# Side-chain swaps in a nanobody against a marine sediment aminotransferase

The target is an aminotransferase class I/class II large domain-containing protein from a marine sediment metagenome.

Target sequence: MNNYLKDVGTDGLIKKRDKVKALLKARYEKINAELRKIKNSDISVDPNAGGFFVFVNLNPKKFRANDFADHLLKKYKVGVIPIEKPKDNINGIRIAYCSIDLTQITEFVNRIKLALVDY

Starting nanobody, numbered sequentially rather than by an antibody scheme: QVQLQESGGGLVQPGGSLRLSCAASGSTSSIRVMGWYRQAPGKQREQVATITRDGETLYADSVKGRFTISRDNAKNTVYLQMNSLKPEDTAVYYCNASYRDSSGTRRESWGQGTQVTVSS

The two are predicted to dock like this:
């Protein structure tokens, strides 16, 4: 039996790739803009975009990234990836915006904002 | 160190309104965030509305436009104005406050809960 599924043409694959790139760009731009609106001197948004995530630096004198990520998940039901490497002066949270729908980004960031206040 | 006393629950018809109050006592100057959660039978407790000292708010999607949280900093009291109530809003409503204890450790206090029942 020669079960050959008709492949999506090269033009069809390019359209799918371009649609995914546009969605990721829109999500990145929105989450980056919303995060930068947070008025908090103890955080900074890493300006290097170029993947499927955004990184927010946390002041290590006030925040432990691991503890903050746990607090954010347990109280605010928001999942992020904490990165805590004191020897490298890295203390922050990594946000995989590719998994966050555009309509949810404002609420997602607002939850981070509130978690920062009650940490 | 922080104690919370809720009031204002009760029975109301669909479309009606209720206003919940939560008065905080004790080490109230250390409170950072206050809010309301609710738990219906057989369901997990869910966030309803949260407010900071500076007045910034967070609402659950299911209550946006119908519920308003507010605070009176002088009385250390938060309020939940619940309008356009639906049977789905039936739950025990709990007040929550987050604060720092004397050793700097983050703590939360919960009220005893107040029943809200929306039924014809």
């Amino acid at each position: 039996m020669n079960n050959y599924l008709k492949d999506v043409g090269t033009d069809g694959l390019i359209k799918k790739r371009d649609k995914v790139k546009a969605l990721l760009k829109a999500r990145y731009e929105k989450i980056n803009a919303e995060l930068r609106k947070i008025k908090n001197s103890d955080i900074s948004v890493d300006p290097n975009a170029g993947g499927f995530f955004v990184f927010v630096n946390l002041n290590p004198k006030k925040f432990r990234a691991n503890d903050f990520a746990d607090h954010l998940l347990k109280k605010y039901k928001v999942g992020v990836i904490p990165i805590e490497k004191p020897k490298d002066n890295i203390n922050g949270i990594r946000i995989a915006y590719c998994s966050i729908d555009l309509t949810q980004i404002t609420e997602f960031v607002n939850r981070i904002k509130l978690a920062l206040v009650d940490y | 160190q922080v104690q919370l006393q809720e009031s204002g629950g009760g029975l109301v018809q669909p479309g009606g309104s209720l206003r919940l109050s939560c008065a905080a006592s004790g080490s109230t100057s250390s409170i950072r965030v206050m809010g309301w959660y609710r738990q219906a039978p057989g369901k997990q407790r869910e966030q309803v509305a949260t407010i900071t000292r500076d007045g910034e708010t967070l609402y659950a999607d299911s209550v946006k436009g119908r519920f308003t949280i507010s605070r009176d900093n002088a009385k250390n009291t938060v309020y939940l104005q619940m309008n356009s109530l639906k049977p789905e809003d039936t739950a025990v409503y709990y007040c929550n406050a987050s604060y720092r204890d004397s050793s700097g450790t983050r703590r939360e206090s919960w009220g005893q809960g107040t029943q809200v029942t929306v039924s014809s």

Every structure and binding effect described here is a computational prediction, not a measurement.

## Leu58Trp

What happens when Leu58, in the nanobody's CDR2 loop, grows into a tryptophan? Predicted affinity falls. The leucine rests against the target's Tyr76 and Arg111, whereas the tryptophan lies on its Leu114 and Val117, and the nanobody shifts position.

Binder Arg106 gains a salt bridge to target Asp67, but binder Lys64 loses its bridge to target Glu107. The hydrogen bonds from binder Arg32 to the backbone of target Tyr119, and from the backbone of binder Thr57 to target Asn110, also disappear. The large ring seems to fit only at the expense of other contacts, and the starting design remains the baseline.

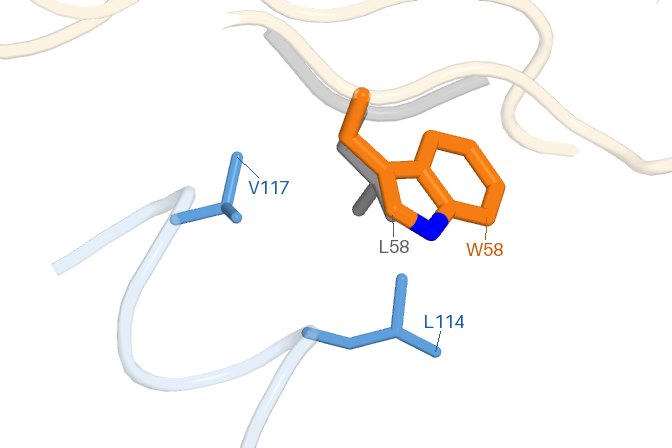
Leu58Trp near target Leu114 and Val117, with the old binder laid onto the new pose, the old side chain in gray, the new one in orange and target residues in blue. In every panel, a dashed line is a polar contact in that particular model; the text goes by what most predictions agree on, which may be fewer bonds.

## Arg106Met

Can methionine stand in for Arg106 in CDR3? The predicted effect is strongly negative. Arginine lies against the target's His71 and Tyr119, and with methionine the nanobody can no longer be placed reliably on the target. Methionine is long and flexible too, but it lacks the flat, charged guanidinium group that often stacks well on aromatic rings.

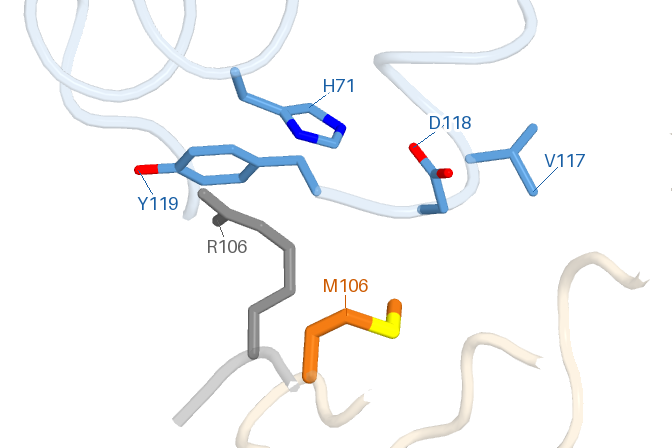
Arg106Met with target His71, Val117, Asp118 and Tyr119.

## Arg106Ile

How does a branched hydrocarbon, isoleucine, fare in place of Arg106? This variant is far inferior by the score. It yields no trustworthy model of the complex, so its contacts are unknown. Isoleucine is shorter than arginine and carries its bulk near the backbone, which may leave the target's His71 and Tyr119 out of reach.

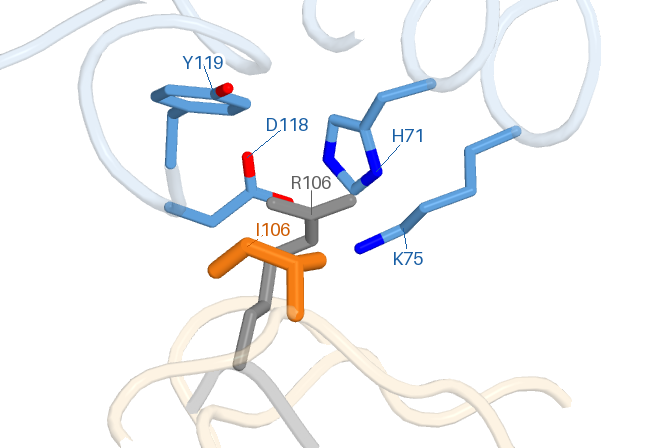
Arg106Ile with target His71, Lys75, Asp118 and Tyr119.

## Arg106Gln

What if Arg106 becomes glutamine, which is polar but neutral? Predicted affinity falls steeply, and the binding arrangement is again uncertain. An amide can form hydrogen bonds, yet polarity alone apparently cannot replace what arginine offers the target's His71 and Tyr119. The missing ingredient could be length, charge or shape.

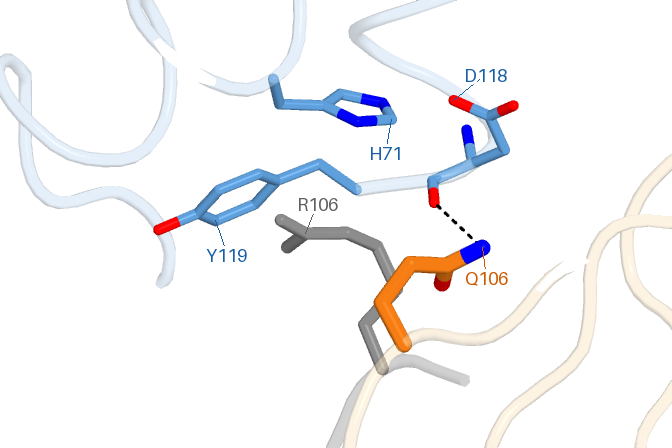
Arg106Gln with target His71, Asp118 and Tyr119.

## Val33Tyr

What does a tyrosine do in place of Val33, in CDR1? The swap has a large negative predicted effect. The compact valine sits against the target's Val117 and Asp118, while the tyrosine variant finds no convincing way to dock. A plausible reading is that this position lies too close to the target helix to hold an aromatic ring.

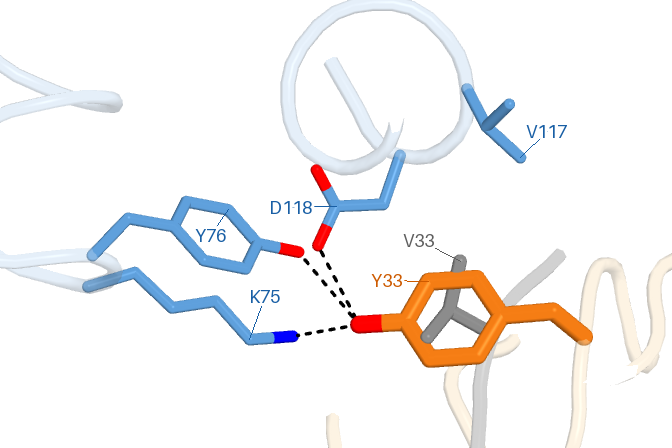
Val33Tyr with target Lys75, Tyr76, Val117 and Asp118.

## Thr52Tyr

Does CDR2 respond differently when Thr52 becomes tyrosine? Here too, predicted affinity falls sharply. Threonine touches the target's Leu114 and Val117, a hydrophobic patch that a ring could in principle cover. No dependable complex emerges, however, which suggests that there is too little room between the loop and the patch.

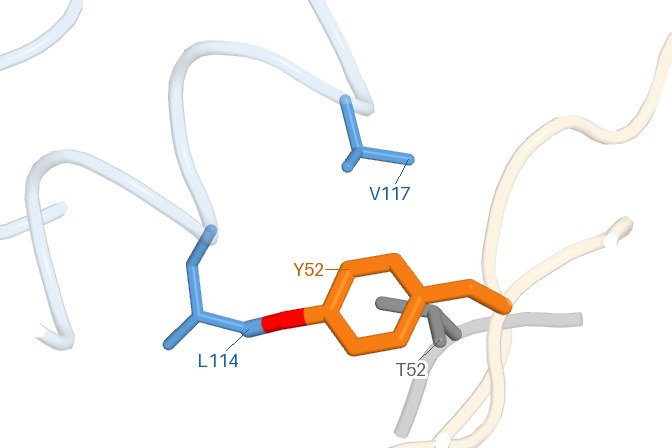
Thr52Tyr with target Leu114 and Val117.

## Glu108Arg

What follows from reversing a charge in CDR3 with Glu108Arg? By the score, the variant is greatly inferior. Glutamate forms a salt bridge with the target's Lys75, and with arginine the nanobody's placement becomes unreliable. The likely cause is electrostatic, since the swap removes an attraction and would bring a positive charge toward the lysine.

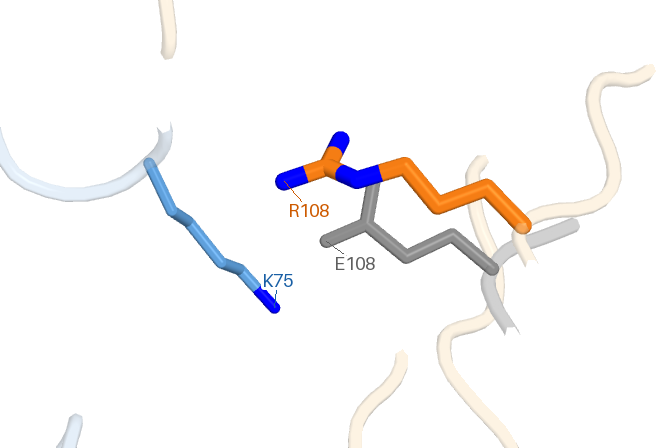
Glu108Arg with target Lys75.

## Ser98Arg

How about an arginine in place of Ser98, also in CDR3? The predicted effect is heavily negative. Serine nestles against the target's Asp118, so an arginine might seem well placed for a salt bridge, but the variant gives no credible binding geometry. A site within reach of a serine may simply be too tight for so long a side chain.

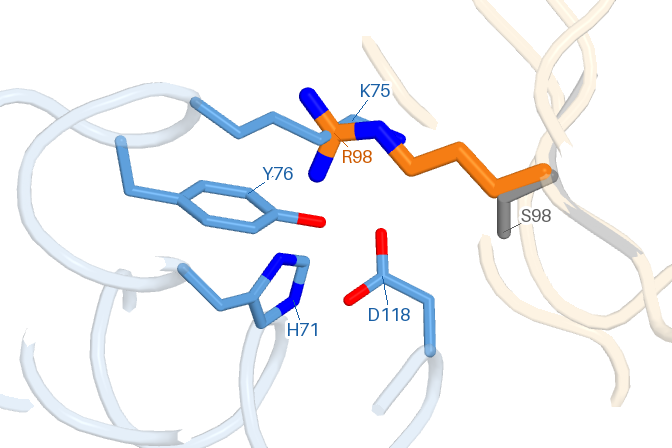
Ser98Arg, with the variant laid onto the earlier design's pose, beside target His71, Lys75, Tyr76 and Asp118.

## Val33Thr

What happens if Val33 in CDR1 trades a methyl group for a hydroxyl and becomes threonine? Predicted affinity rises sharply. Valine offers only nonpolar contact with the target's Val117 and Asp118. Threonine gives up the Val117 contact, stays against Asp118, and forms hydrogen bonds with both Asp118 and the target's Lys75.

The two side chains are almost the same size, so the gain probably comes from giving these charged neighbors a polar partner without adding bulk. Val33Thr joins the baseline.

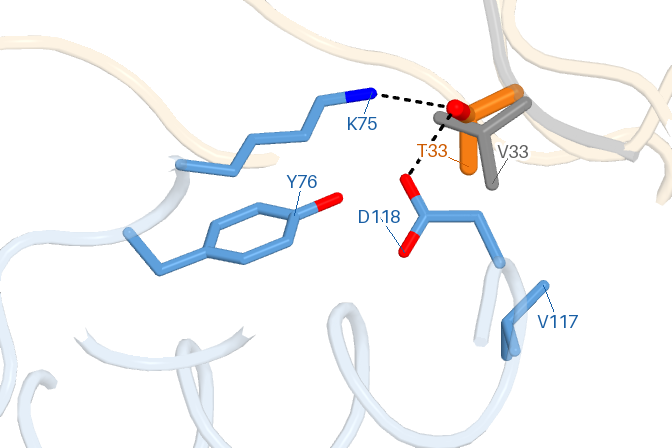
Val33Thr with target Lys75, Tyr76, Val117 and Asp118.

## Thr50Phe

On this new baseline, what does phenylalanine do in place of Thr50 in CDR2? The variant is far inferior by the score. Threonine contacts the target's Leu114, whereas the ring lies against its Lys75, and binder Ser98 picks up a hydrogen bond to that lysine. The contacts alone do not explain so large a loss, though the ring may crowd the polar network around Lys75.

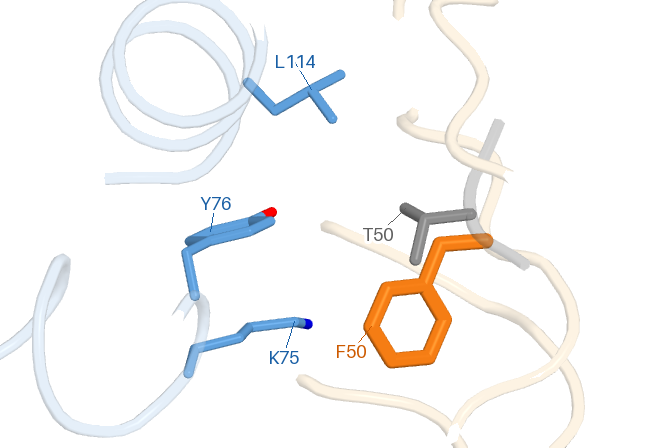
Thr50Phe with target Lys75, Tyr76 and Leu114.

## Ser98Asp

Is a short acidic residue, aspartate, a match for the site of Ser98 in CDR3? Predicted affinity falls a long way, and the complex cannot be modelled with confidence. Serine's neighbor on the target is Asp118, so repulsion between like charges is a reasonable suspect. With arginine also faring badly, the position appears to prefer something small and neutral.

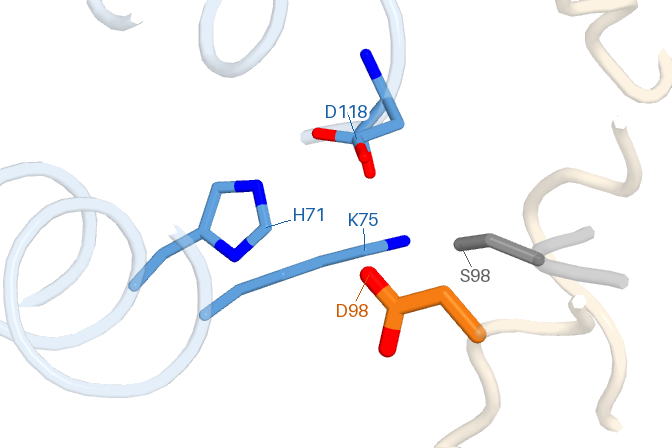
Ser98Asp with target His71, Lys75 and Asp118.

## Glu56Leu

What comes of replacing the charged Glu56 in CDR2 with leucine? The predicted effect is positive. Glutamate lies along the target's Lys113 and forms a salt bridge with it. Leucine cannot make that bridge, but it still leans on Lys113 and also reaches the target's Leu114, while binder Thr50 loses its own contact with Leu114.

Much of a lysine side chain is hydrocarbon, so nonpolar packing can plausibly make up for the lost charge pair. The baseline now carries Val33Thr and Glu56Leu.

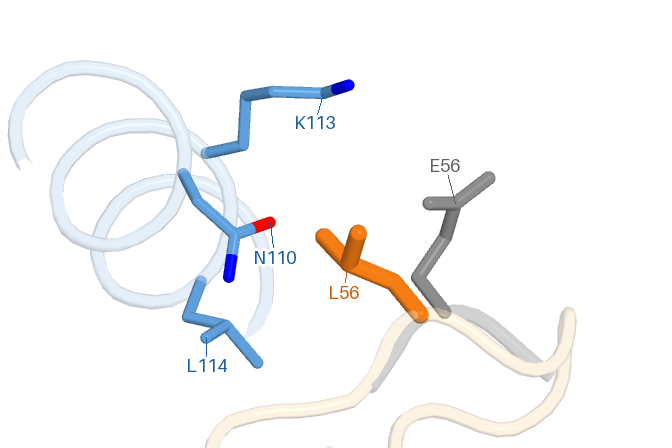
Glu56Leu with target Asn110, Lys113 and Leu114.

## Asn96Ile

Does it matter if Asn96, at the base of CDR3, becomes isoleucine? Predicted affinity is essentially unchanged. Asparagine only grazes the target's Lys75, and isoleucine makes no consistent contact with the target. Elsewhere, binder Leu58 gains contact with target Glu107, and binder Thr33 loses its hydrogen bond to Lys75. These changes may offset each other, and the baseline keeps Asn96.

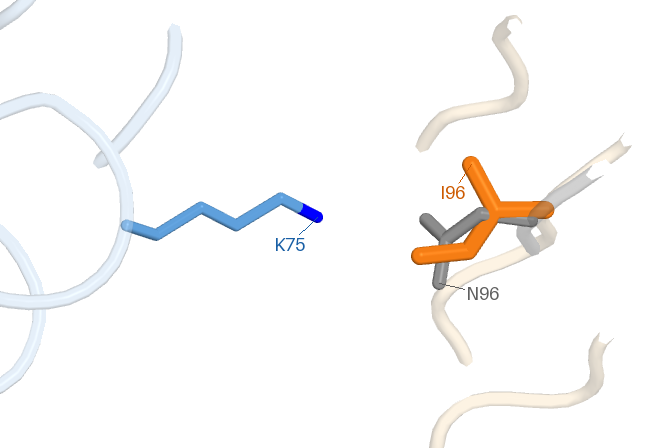
Asn96Ile with target Lys75.

## Leu56Asp

What if a negative charge returns to CDR2 through Leu56Asp? The predicted effect is about neutral. Aspartate exchanges leucine's packing against the target's Lys113 and Leu114 for a salt bridge with Lys113, and binder Thr50 regains its contact with Leu114.

Hydrophobicity therefore does not look essential here, as packing and a short charge pair serve about equally. The contacts do not reveal why glutamate, which forms the same bridge, trails leucine when aspartate does not. Leu56 stays in the baseline.

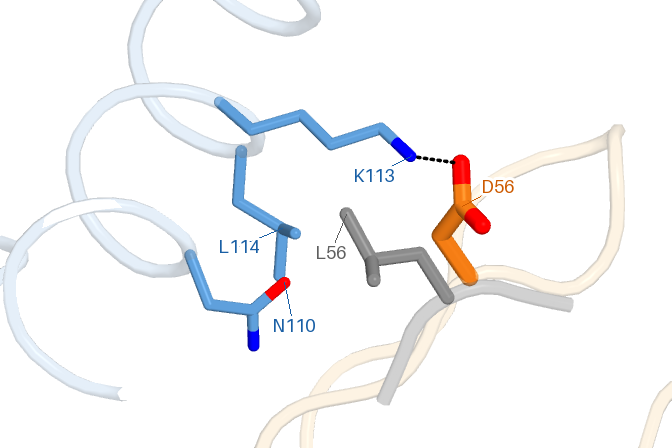
Leu56Asp with target Asn110, Lys113 and Leu114.

## Thr33Trp

How does tryptophan fare in place of Thr33 in CDR1? It is far inferior by the score. The swap removes the hydroxyl that bonds to the target's Lys75 and Asp118, and it leaves the nanobody without a well-defined position on the target. Together with the tyrosine result, this points to a tight size limit at position 33.

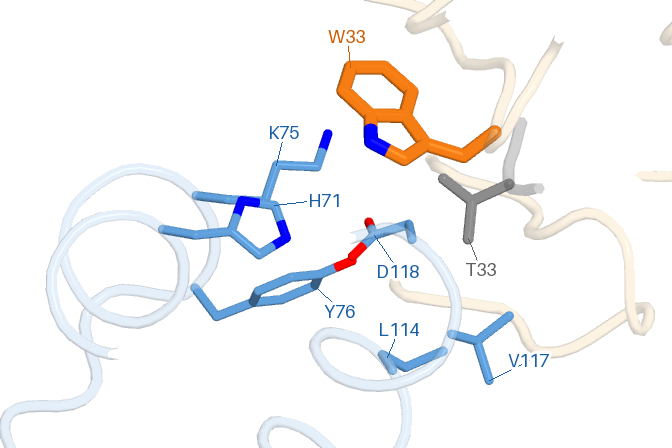
Thr33Trp with target His71, Lys75, Tyr76, Leu114, Val117 and Asp118.

## Leu56Trp

What does a broader hydrophobic surface bring when Leu56 in CDR2 becomes tryptophan? Predicted affinity falls steeply. The ring keeps leucine's contact with the target's Lys113 but not with its Leu114.

The effects spread across the interface. Binder Thr33 loses its hydrogen bond to target Lys75, and the backbone of binder Thr57 loses its bond to target Asn110. Binder Arg32 stops packing against target Val117 and bonds to the backbone of target Tyr119. New contacts from binder Thr50 to target Leu114 and from binder Leu58 to target Asn110 apparently fail to compensate for the disturbance.

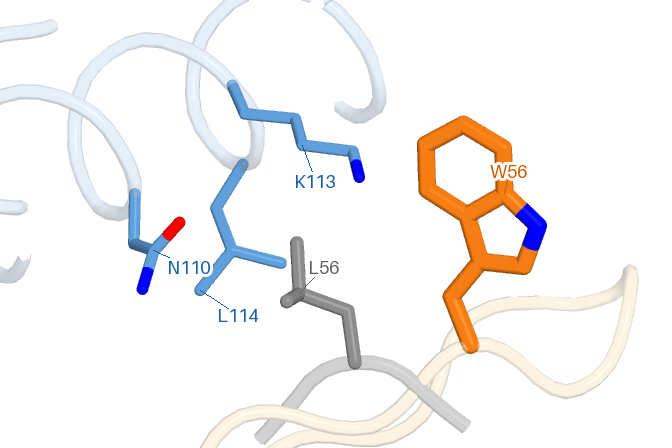
Leu56Trp with target Asn110, Lys113 and Leu114.

## Thr52Ala

What is the effect of trimming Thr52 in CDR2 to alanine? The variant is roughly level with the baseline by the score. In the current baseline the threonine rests on the target's Val117, and alanine does the same. The hydroxyl thus seems dispensable and, given the tyrosine result, small size is probably what counts. Thr52 is retained.

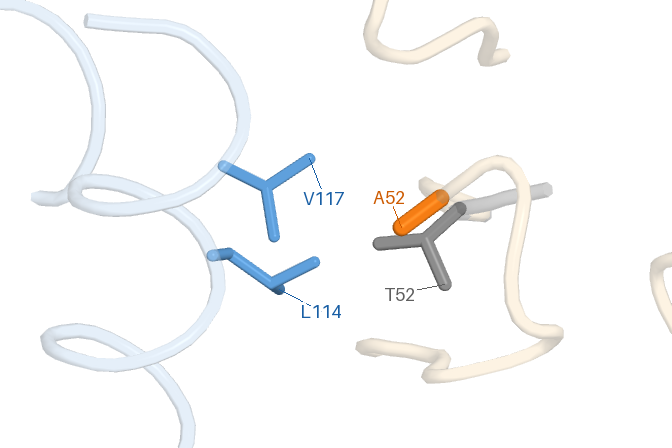
Thr52Ala with target Leu114 and Val117.

## Arg106Leu

With Thr33 and Leu56 in place, can leucine take over from Arg106 in CDR3? The predicted effect is negative. Arginine lies against the target's His71 and Tyr119, while leucine merely brushes those residues and the target's Asp118, probably for lack of arginine's reach and flat tip. The loss is milder than for the other swaps at this position, but the baseline differs, so leucine is not necessarily the better substitute. Arg106 stays.

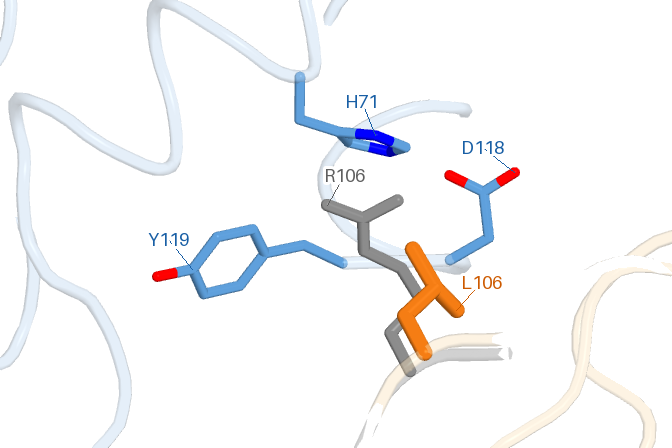
Arg106Leu with target His71, Asp118 and Tyr119.

## The resulting design: Val33Thr and Glu56Leu

The best design carries Val33Thr and Glu56Leu. It is far superior to the starting nanobody by the score, and its interface is predicted with confidence.

Final sequence: QVQLQESGGGLVQPGGSLRLSCAASGSTSSIRTMGWYRQAPGKQREQVATITRDGLTLYADSVKGRFTISRDNAKNTVYLQMNSLKPEDTAVYYCNASYRDSSGTRRESWGQGTQVTVSS

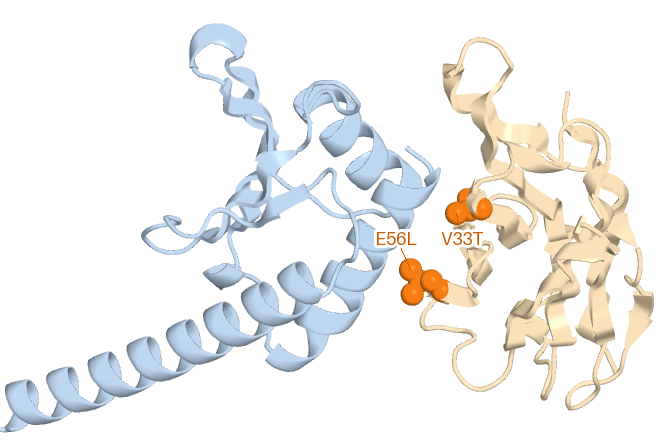
The whole final complex, with the target in pale blue, the binder in pale orange and the side chains changed by Val33Thr and Glu56Leu as orange spheres.

## What this target wants from a binder

The predictions favor compact side chains facing the target's helices. The clearest case is binder position 33, where threonine forms hydrogen bonds with target Lys75 and Asp118. Binder position 52 takes threonine or alanine against target Val117, and position 98 does best with its small, neutral serine beside target Asp118. At binder position 56, leucine and aspartate are comparable partners for target Lys113, while binder Leu58 covers target Tyr76, Arg111 and Leu114.

The predictions also favor keeping the longer charged residues of CDR3: Arg106 against target His71 and Tyr119, and Glu108 paired with target Lys75. Hydrogen bonds involving backbone atoms complete the modelled interface, linking binder Arg32, Thr57 and Arg100 to target Val117, Asn110 and Tyr119, respectively.

The changes to avoid are large aromatic rings at binder positions 33, 50, 52, 56 and 58, a charge of either sign at 98, a reversed charge at 108 and the loss of arginine at 106. On this surface, predicted affinity benefits more from matching the local chemistry at a similar size than from adding bulk.